# Mutating a minibinder against phosphoribosyl-ATP pyrophosphatase

The target is phosphoribosyl-ATP pyrophosphatase from Phascolarctobacterium.

Target sequence: MKIDFTALKFNAHGFINAIVQDAADGEVLCLAKMDGQALAKTAETGVLWLYDAGNKKAYDAAEDGAPLKVTEISTDKNGGTLLVKALPQKEGLSVFETPVWMREGSNLPVPEPDGIHGVLAELYRLICYKRKYGGEKSYTRYLFMSGQDKILKKLGEETTSTVIASKNDSKNEVLDEMSSLWYHCLVLLAYHNINPAELLATMGDKRAK

Starting binder sequence: DEELKEFIEHYITERAFFSGKLLLKDPKVFDKFVDKLIDDFKEETGKDIKENKEEIIKELKKELKKRYGNN

Folding the sequences together gives this model.
């Protein structure tokens, strides 16, 4: 990974603030500090290194129980803040409270997203939330805890149910079974850390001639 | 009982995300959803709740109405 350090504006204490974001689902994980040594170590190792202002030294985020594999580092327009996209190597790393409508026991309405891709994005966001923070009553959490084979089995079952609904010539049954199939497809994408936007980009005409 | 109510609430959030309004309108789709819930609850917890189907229907309709219905 290559980082142009010449455009960065370190503060008087020798560090720059970094917004750390989950690369797969866009969740903001924390606001952290990075100095020149932490940046160099991050570029060299591919894992996130941070600056400990109290001890004035760089350290691997895994030492504080936050193992993060960095996929991208960018800056704001002025070079004063970093955006670090990383894949968590364990769950539950965000320091922020979740949106109220996603929380356990919420009965608030799901926000109405714009267009069909907005619906997929919001359900994917919920699925990723439940993978990370779902309790023992979450069906989505149960699927991830059970593992890949359970997810694949459910996907196959929903495919069969969709076929049957089509043969029954019932629009509402097709809509329901197809919705359940798509849910499990999004679970599989989340299992592989693939955002639906990547799938949609692949489905779009991006082939060079 | 409280375990089942909590399961229903999470199940609707996750599994009725696309189809909540349809579940209120179509009794056949709703009945299939109830059966899926019973099967998934048994798979997750080991508990057979087929005898509680009427209670499950009542609680499901209440929650779906709250989220997707008109108060």
């Amino acid at each position: 990974m290559k980082i142009d350090f010449t455009a960065l504006k370190f503060n008087a204490h020798g560090f720059i603030n970094a917004i750390v974001q989950d690369a797969a689902d866009g969740e903001v994980l924390c606001l952290a500090k990075m100095d020149g040594q932490a940046l160099a170590k991050t570029a060299e190792t591919g894992v996130l290194w941070l600056y400990d202002a109290g001890n004035k030294k760089a350290y691997d985020a895994a030492e504080d129980g936050a193992p993060l594999k960095v996929t991208e580092i960018s800056t704001d327009k002025n070079g004063g803040t970093l955006l670090v996209k990383a894949l968590p190597q364990k769950e539950g790393l965000s320091v922020f409270e979740t949106p109220v409508w996603m929380r356990e026991g919420s009965n608030l309405p799901v926000p109405e997203p714009d267009g069909i891709h907005g619906v997929l994005a919001e359900l994917y966001r919920l699925i990723c939330y439940k993978r990370k923070y779902g309790g023992e009553k979450s069906y989505t959490r149960y699927l991830f805890m059970s593992g890949q084979d359970k997810i694949l089995k459910k996907l196959g079952e929903e495919t069969t149910s969709t076929v049957i609904a089509s043969k029954n010539d019932s629009k509402n049954e097709v809509l329901d079974e197809m919705s359940s199939l798509w849910y499990h497809c999004l679970v599989l994408l989340a299992y592989h850390n693939i955002n639906p936007a990547e799938l949609l980009a692949t489905m779009g005409d991006k082939r060079a001639k | 009982d409280e375990e089942l109510k909590e399961f229903i609430e999470h199940y609707i959030t996750e599994r009725a995300f696309f189809s909540g309004k349809l579940l209120l309108k179509d009794p056949k789709v709703f009945d299939k959803f109830v059966d899926k819930l019973i099967d998934d609850f048994k798979e997750e917890t080991g508990k057979d709740i087929k005898e509680n189907k009427e209670e499950i229907i009542k609680e499901l309709k209440k929650e779906l109405k709250k989220r997707y219905g008109n108060n």

All structures and binding outcomes described here are predicted by computation, and none has been measured.

## 1. What does Glu43Asp do in the binder's third helix?

Result: The mutant is about level by the score with the starting design, which remains the baseline.

Glu43 forms salt bridges with target Lys150 and Lys154, and its backbone hydrogen bonds to target Tyr142. The shorter aspartate loses Lys154 but adds packing and hydrogen bonding with Tyr142, possibly an even trade. Elsewhere, target Lys137 exchanges packing with binder Glu3 for a salt bridge with binder Glu6.

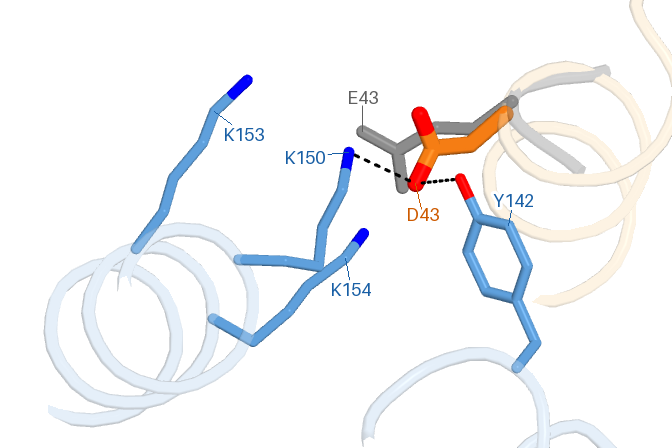
Glu43Asp beside target Tyr142, Lys150 and Lys154, with the old side chain gray, the new one orange and target residues blue. The close-ups each come from a single predicted structure, whose polar contacts are dashed; the description keeps to bonds found in a majority of the models.

## 2. How does Arg15Leu fare in the first helix?

Result: It is inferior by the score, so Arg15 stays.

The arginine lies against target Tyr139 and Tyr183, pairs its charge with Glu158 and hydrogen bonds to Ser180. With leucine, the binder has no reliably predicted placement. Leucine offers a nonpolar surface but neither charge nor hydrogen bonding, which suggests that arginine's polar tip matters here.

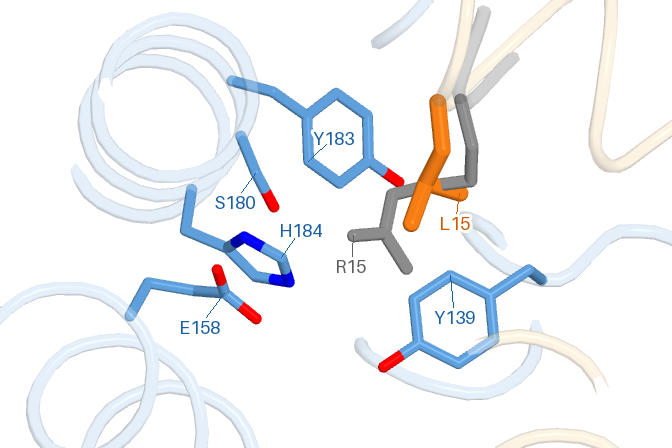
Arg15Leu among target Tyr139, Glu158, Ser180 and Tyr183.

## 3. What happens with Phe18Arg, in the loop after the first helix?

Result: The score hardly moves, and the baseline keeps Phe18.

The ring contacts target Val119, Leu123 and Ser179. Arginine instead runs along target Val110, Glu112, Pro113 and Val119 and hydrogen bonds to the Pro111 backbone. These alternative contacts may offset the missing ring and other losses: binder Thr13 leaves target Leu126, and binder Lys21 loses its salt bridge to target Glu112.

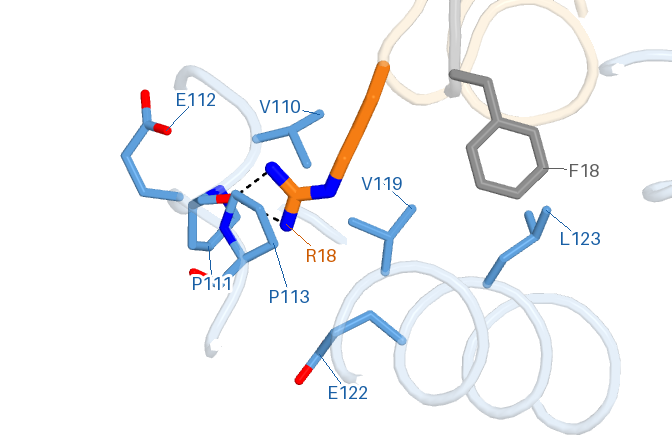
Phe18Arg with target Val110, Pro111, Glu112, Pro113, Val119 and Leu123.

## 4. What does Phe17Pro do in the same loop?

Result: By the score, proline is inferior, and it is not kept.

Phe17 nestles among target Trp101, Val110, Glu122, Leu123 and Leu126, a mostly hydrophobic patch suited to an aromatic ring. The mutant cannot be placed on the target with confidence. Proline covers much less surface and restricts the backbone, and either effect could be responsible.

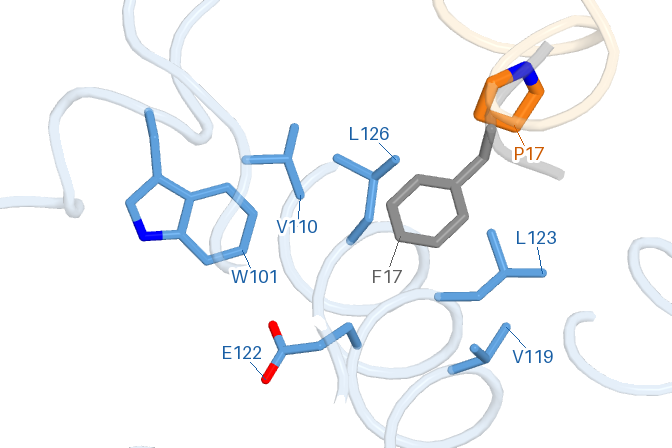
Phe17Pro with target Trp101, Val110, Glu122, Leu123 and Leu126.

## 5. How does the binder respond to His10Arg in its first helix?

Result: The mutant is inferior to the baseline by the score and is set aside.

His10 hydrogen bonds to target Glu104 and rests against both Glu104 and Lys137. With arginine, no dependable binding arrangement emerges. A long, positive side chain may be hard to accommodate near the target's Lys130 and Lys137.

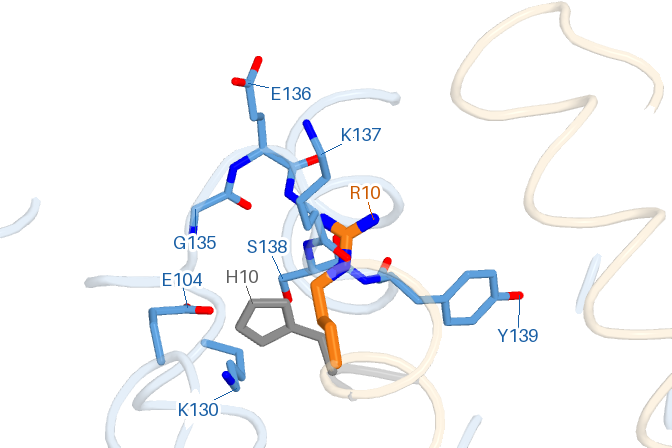
His10Arg, with the variant laid onto the earlier design's pose, near target Glu104, Lys130 and Lys137.

## 6. What comes of Glu43Gln in the third helix?

Result: It roughly ties by the score, leaving the baseline unchanged.

Glutamine has glutamate's length without its charge. The salt bridges to target Lys150 and Lys154 give way to a hydrogen bond with Lys150, while the binder backbone still bonds to target Tyr142. The negative charge therefore seems to add little to predicted binding.

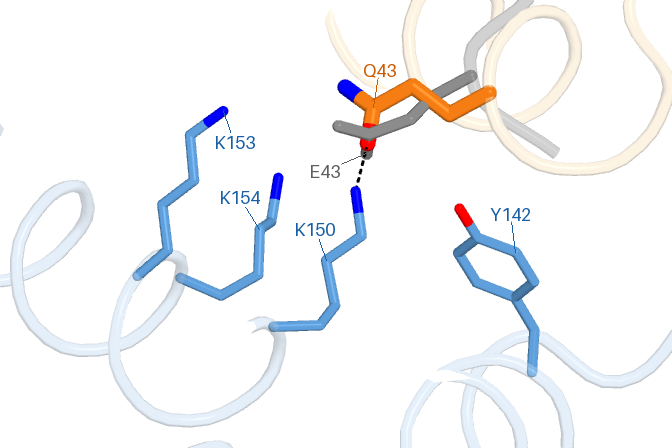
Glu43Gln beside target Tyr142, Lys150 and Lys154.

## 7. What is the effect of Glu9Thr in the first helix?

Result: There is no clear difference by the score, and Glu9 stays.

Glu9 only grazes target Gly105, and threonine makes no lasting contact, so little appears to be at stake. Elsewhere, binder Arg15 gains packing with target His184, while binder Glu3 loses touch with target Lys137.

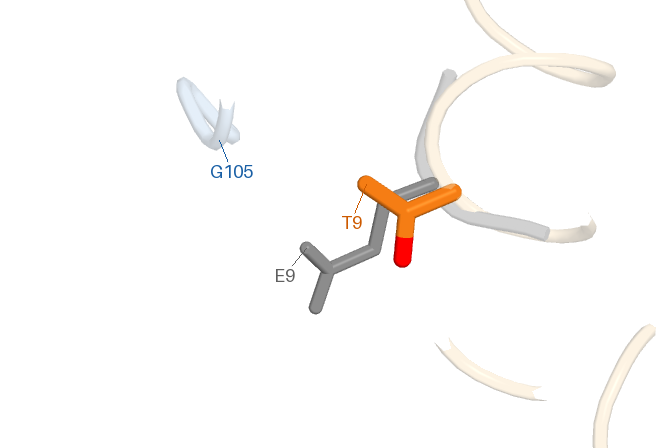
Glu9Thr near target Gly105.

## 8. How does Val29Thr play out in the third helix?

Result: Mutant and baseline are comparable by the score, so valine is retained.

Val29 sits against target Asn172, Glu173 and Asp176. Threonine, similar in shape but carrying a hydroxyl, keeps Asn172 and Asp176 and loses Glu173. A hydroxyl might seem suited to this polar surface, but it finds no hydrogen bond to the target.

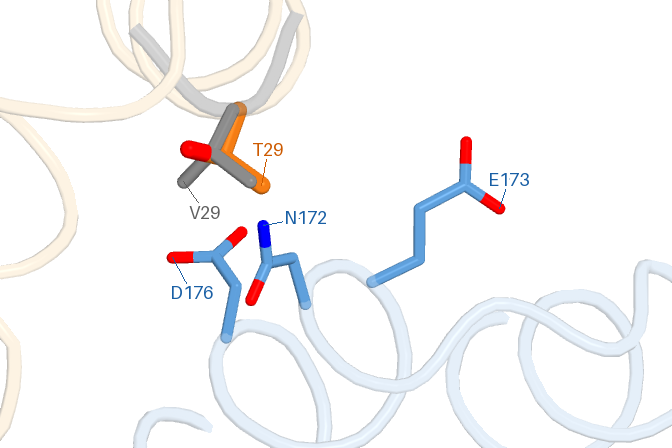
Val29Thr against target Asn172, Glu173 and Asp176.

## 9. What does Leu22Tyr do in the second helix?

Result: The score is about the same, and the baseline holds.

Leu22 touches target Asn172 and Asp176, whereas the larger tyrosine settles on no target residue. Binder Thr13 also leaves target Leu126. Meanwhile, binder His10 and Arg15 gain packing with target Ser138 and His184, respectively. Either these gains compensate or the leucine's contacts contribute little.

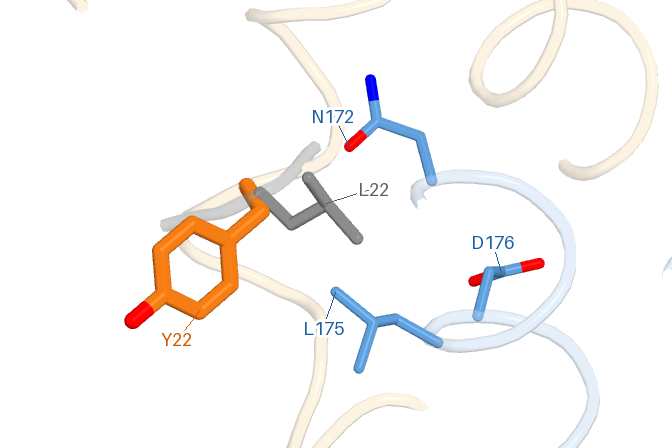
Leu22Tyr near target Asn172, Leu175 and Asp176.

## 10. Where does Glu43Gly, in the third helix, leave the design?

Result: It stays roughly even by the score, and glycine is not adopted.

Removing the side chain erases the salt bridges to target Lys150 and Lys154, leaving the binder backbone's hydrogen bond to target Tyr142. Together with aspartate and glutamine, this suggests that the side chain is dispensable. Salt bridges can be worth little when water competes for the same charges.

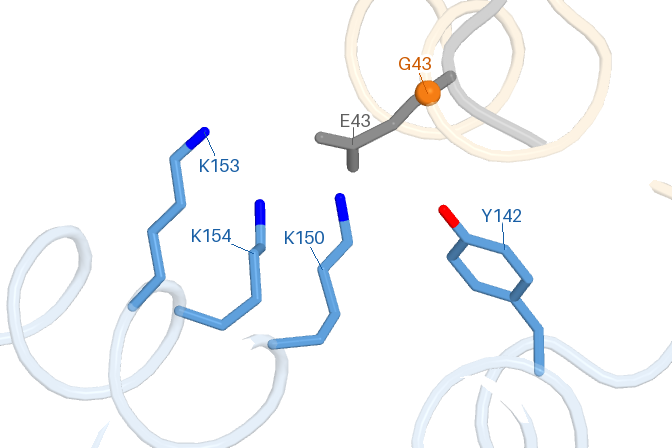
Glu43Gly beside target Tyr142, Lys150 and Lys154.

## 11. What follows from Glu3Lys, near the start of the first helix?

Result: The charge reversal is about neutral by the score, so Glu3 remains.

Either side chain leans on target Lys137, and in the mutant binder His10 gains a hydrogen bond to target Lys130. Glu3 has no salt bridge to lose in the baseline, which may explain why the sign of its charge matters so little.

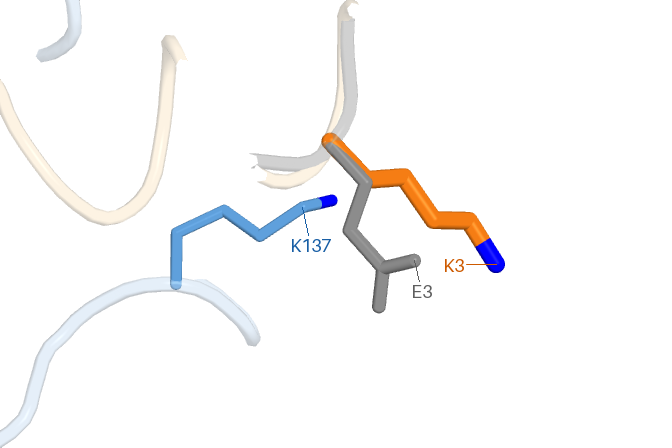
Glu3Lys next to target Lys137.

## 12. How does Glu14Ala fare in the first helix?

Result: Alanine is inferior by the score, and the baseline keeps glutamate.

Glu14 fits against target Lys130 and Ser138, forming a salt bridge with the lysine. It also hydrogen bonds to target Ser138 and Thr140 and to the backbone of Tyr139 and Thr140. Alanine's methyl group cannot supply this polar network, a likely reason the mutant's placement becomes uncertain.

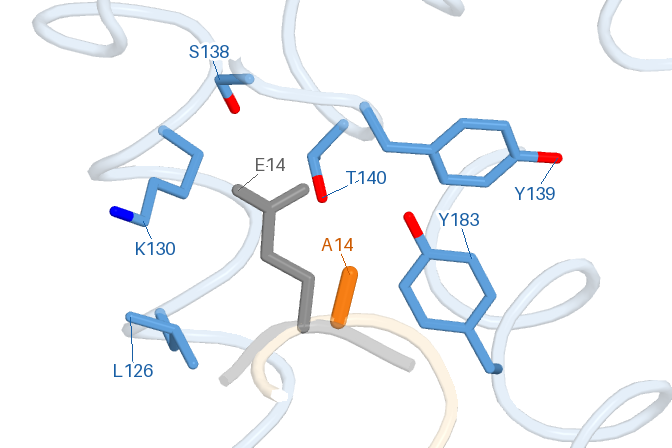
Glu14Ala among target Lys130, Ser138, Tyr139 and Thr140.

## 13. What happens with Phe18Glu in the binder's loop?

Result: This mutation is inferior by the score and is dropped.

Phe18 contacts target Val119, Leu123 and Ser179, but glutamate yields no trustworthy model of the complex. Burying a carboxylate in this largely nonpolar site is probably costly. Arginine is also charged, yet tolerated, perhaps because its longer chain can pack while reaching other partners.

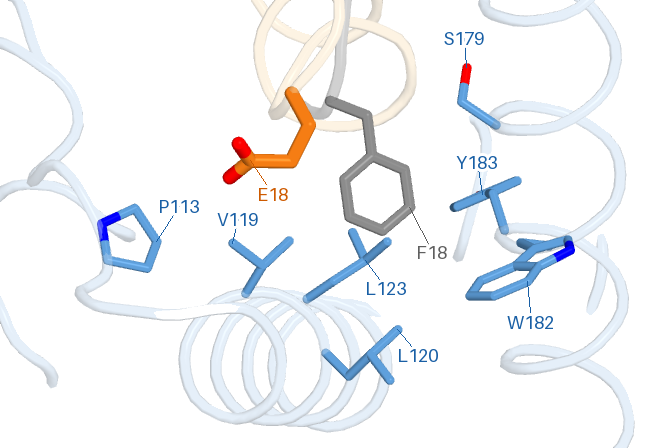
Phe18Glu with target Val119, Leu123, Ser179 and Trp182.

## 14. What does His10Trp do in the first helix?

Result: By the score, the design is inferior, so the baseline stands.

Tryptophan contacts target Lys137 and Tyr139 and hydrogen bonds to the Lys137 backbone, but loses histidine's link to Glu104. The binder shifts, and its Glu3, Tyr11 and Thr13 part from target Lys137, Tyr139 and Leu126, respectively. Binder Arg15 also ends up near the like-charged target Lys154.

Binder Glu14 gains packing with target Tyr139, and binder Glu44 a hydrogen bond to target Tyr142, apparently too little to compensate. As with arginine, bulk may be the problem.

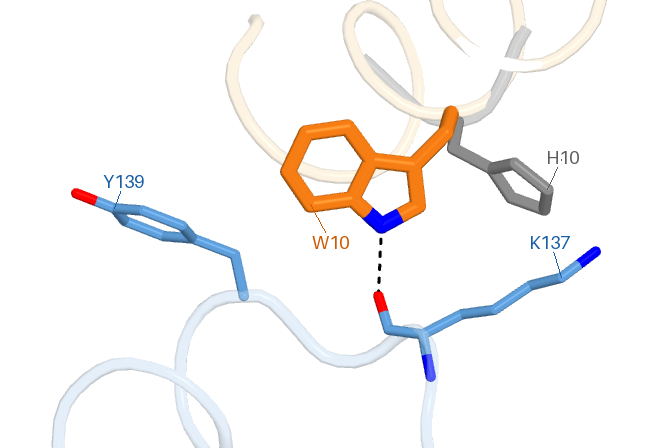
His10Trp, with the old binder laid onto the new pose, near target Lys137 and Tyr139.

## 15. What does His10Asn do at the same position?

Result: Asparagine is superior by the score, and this design becomes the baseline.

Asn10 preserves histidine's hydrogen bond to target Glu104 and its packing with Lys137. It gives up packing with Glu104 but adds a hydrogen bond to the Lys137 backbone. The gain comes despite binder Glu6 now lying near the similarly negative target Glu104. Given arginine and tryptophan, the site seems to prefer a compact polar residue.

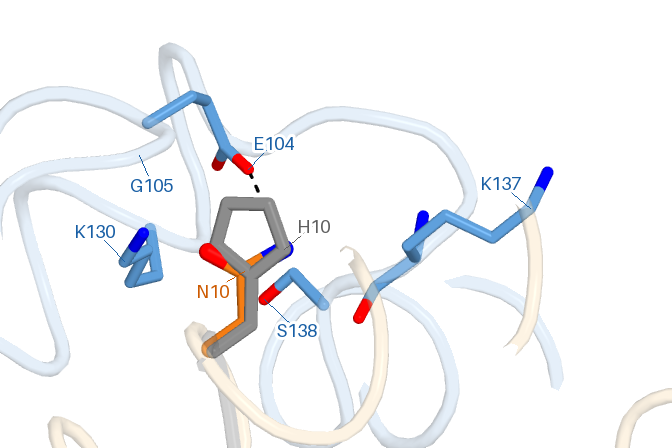
His10Asn among target Glu104, Lys130, Lys137 and Ser138.

## 16. How does Arg67Lys play out in the fourth helix?

Result: The mutant is superior to the Asn10 baseline by the score, so Lys67 is carried forward too.

Arg67 only brushes target Ser106 and Asn107. Lys67 hydrogen bonds to the Ser106 backbone, packs against target Val110 and makes a backbone-to-backbone hydrogen bond with it. The slimmer lysine may let the helix settle against this target loop.

Other changes could contribute. Binder Asn10 gains packing with target Glu104 and Ser138 but loses its bond to the Lys137 backbone. Binder Phe18 reaches target Trp182, while binder Phe17 leaves target Leu126.

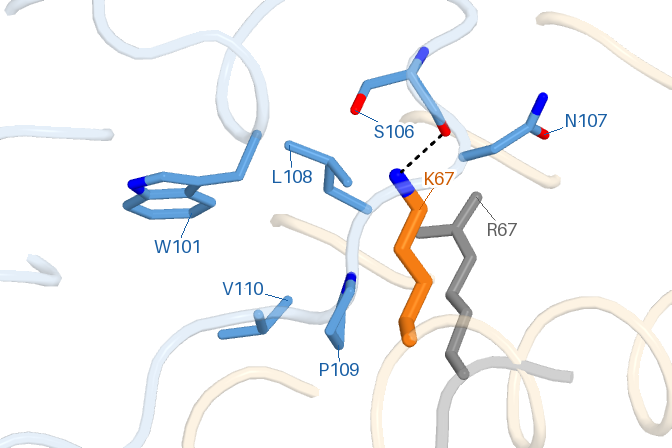
Arg67Lys alongside target Ser106, Asn107 and Val110.

## 17. What comes of Glu44Met in the third helix?

Result: By the score, methionine is superior, and it joins Asn10 and Lys67 in the baseline.

Glu44 rests against target Tyr142 alone, whereas Met44 contacts both Tyr139 and Tyr142. A flexible, nonpolar side chain probably suits these aromatic rings better than a carboxylate, which is costly to shield from water.

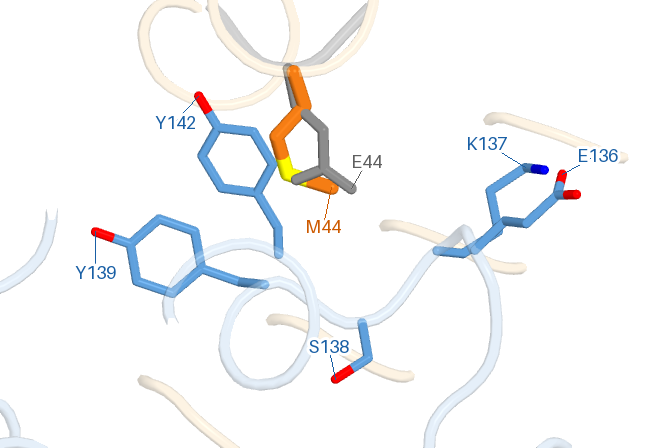
Glu44Met beside target Tyr139 and Tyr142.

## What does this target want from a binder?

The best design combines His10Asn, Arg67Lys and Glu44Met. It is far superior to the starting binder by the score, and its interface is predicted with confidence.

Final binder sequence: DEELKEFIENYITERAFFSGKLLLKDPKVFDKFVDKLIDDFKEMTGKDIKENKEEIIKELKKELKKKYGNN

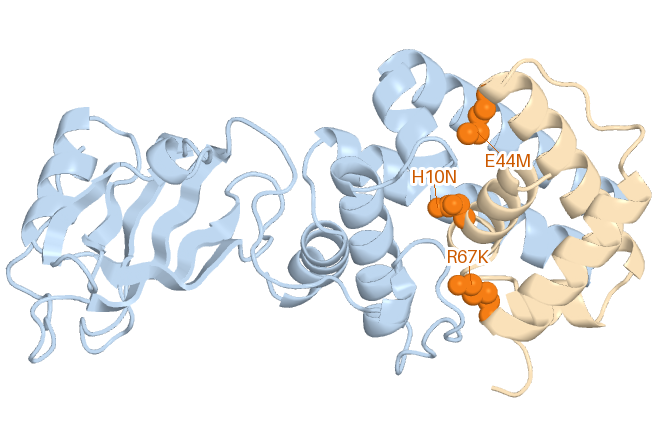
The final complex, with the target pale blue, the binder pale orange and the side chains changed by His10Asn, Glu44Met and Arg67Lys as orange spheres.

The predictions favor an interface anchored by the binder's first helix and the loop after it. Binder Glu14 supplies a carboxylate for target Lys130 and the Ser138 to Thr140 stretch. Binder Arg15 combines packing against tyrosines with polar links to target Glu158 and Ser180. Binder Phe17 and Phe18 cover the hydrophobic surface around target Trp101, Val119 and Leu123, although arginine is a comparable alternative at position 18.

Around that core, the predictions favor compact, polar asparagine at binder position 10, nonpolar methionine at 44 against target Tyr139 and Tyr142, and lysine at 67 along the target's Ser106 to Val110 loop. The mutations tried at binder positions 3, 9, 22, 29 and 43 make little difference, even when salt bridges disappear.

For predicted binding, the changes to avoid in the binder are bulky residues at position 10, loss of the charged groups at 14 and 15, proline at 17 and glutamate at 18.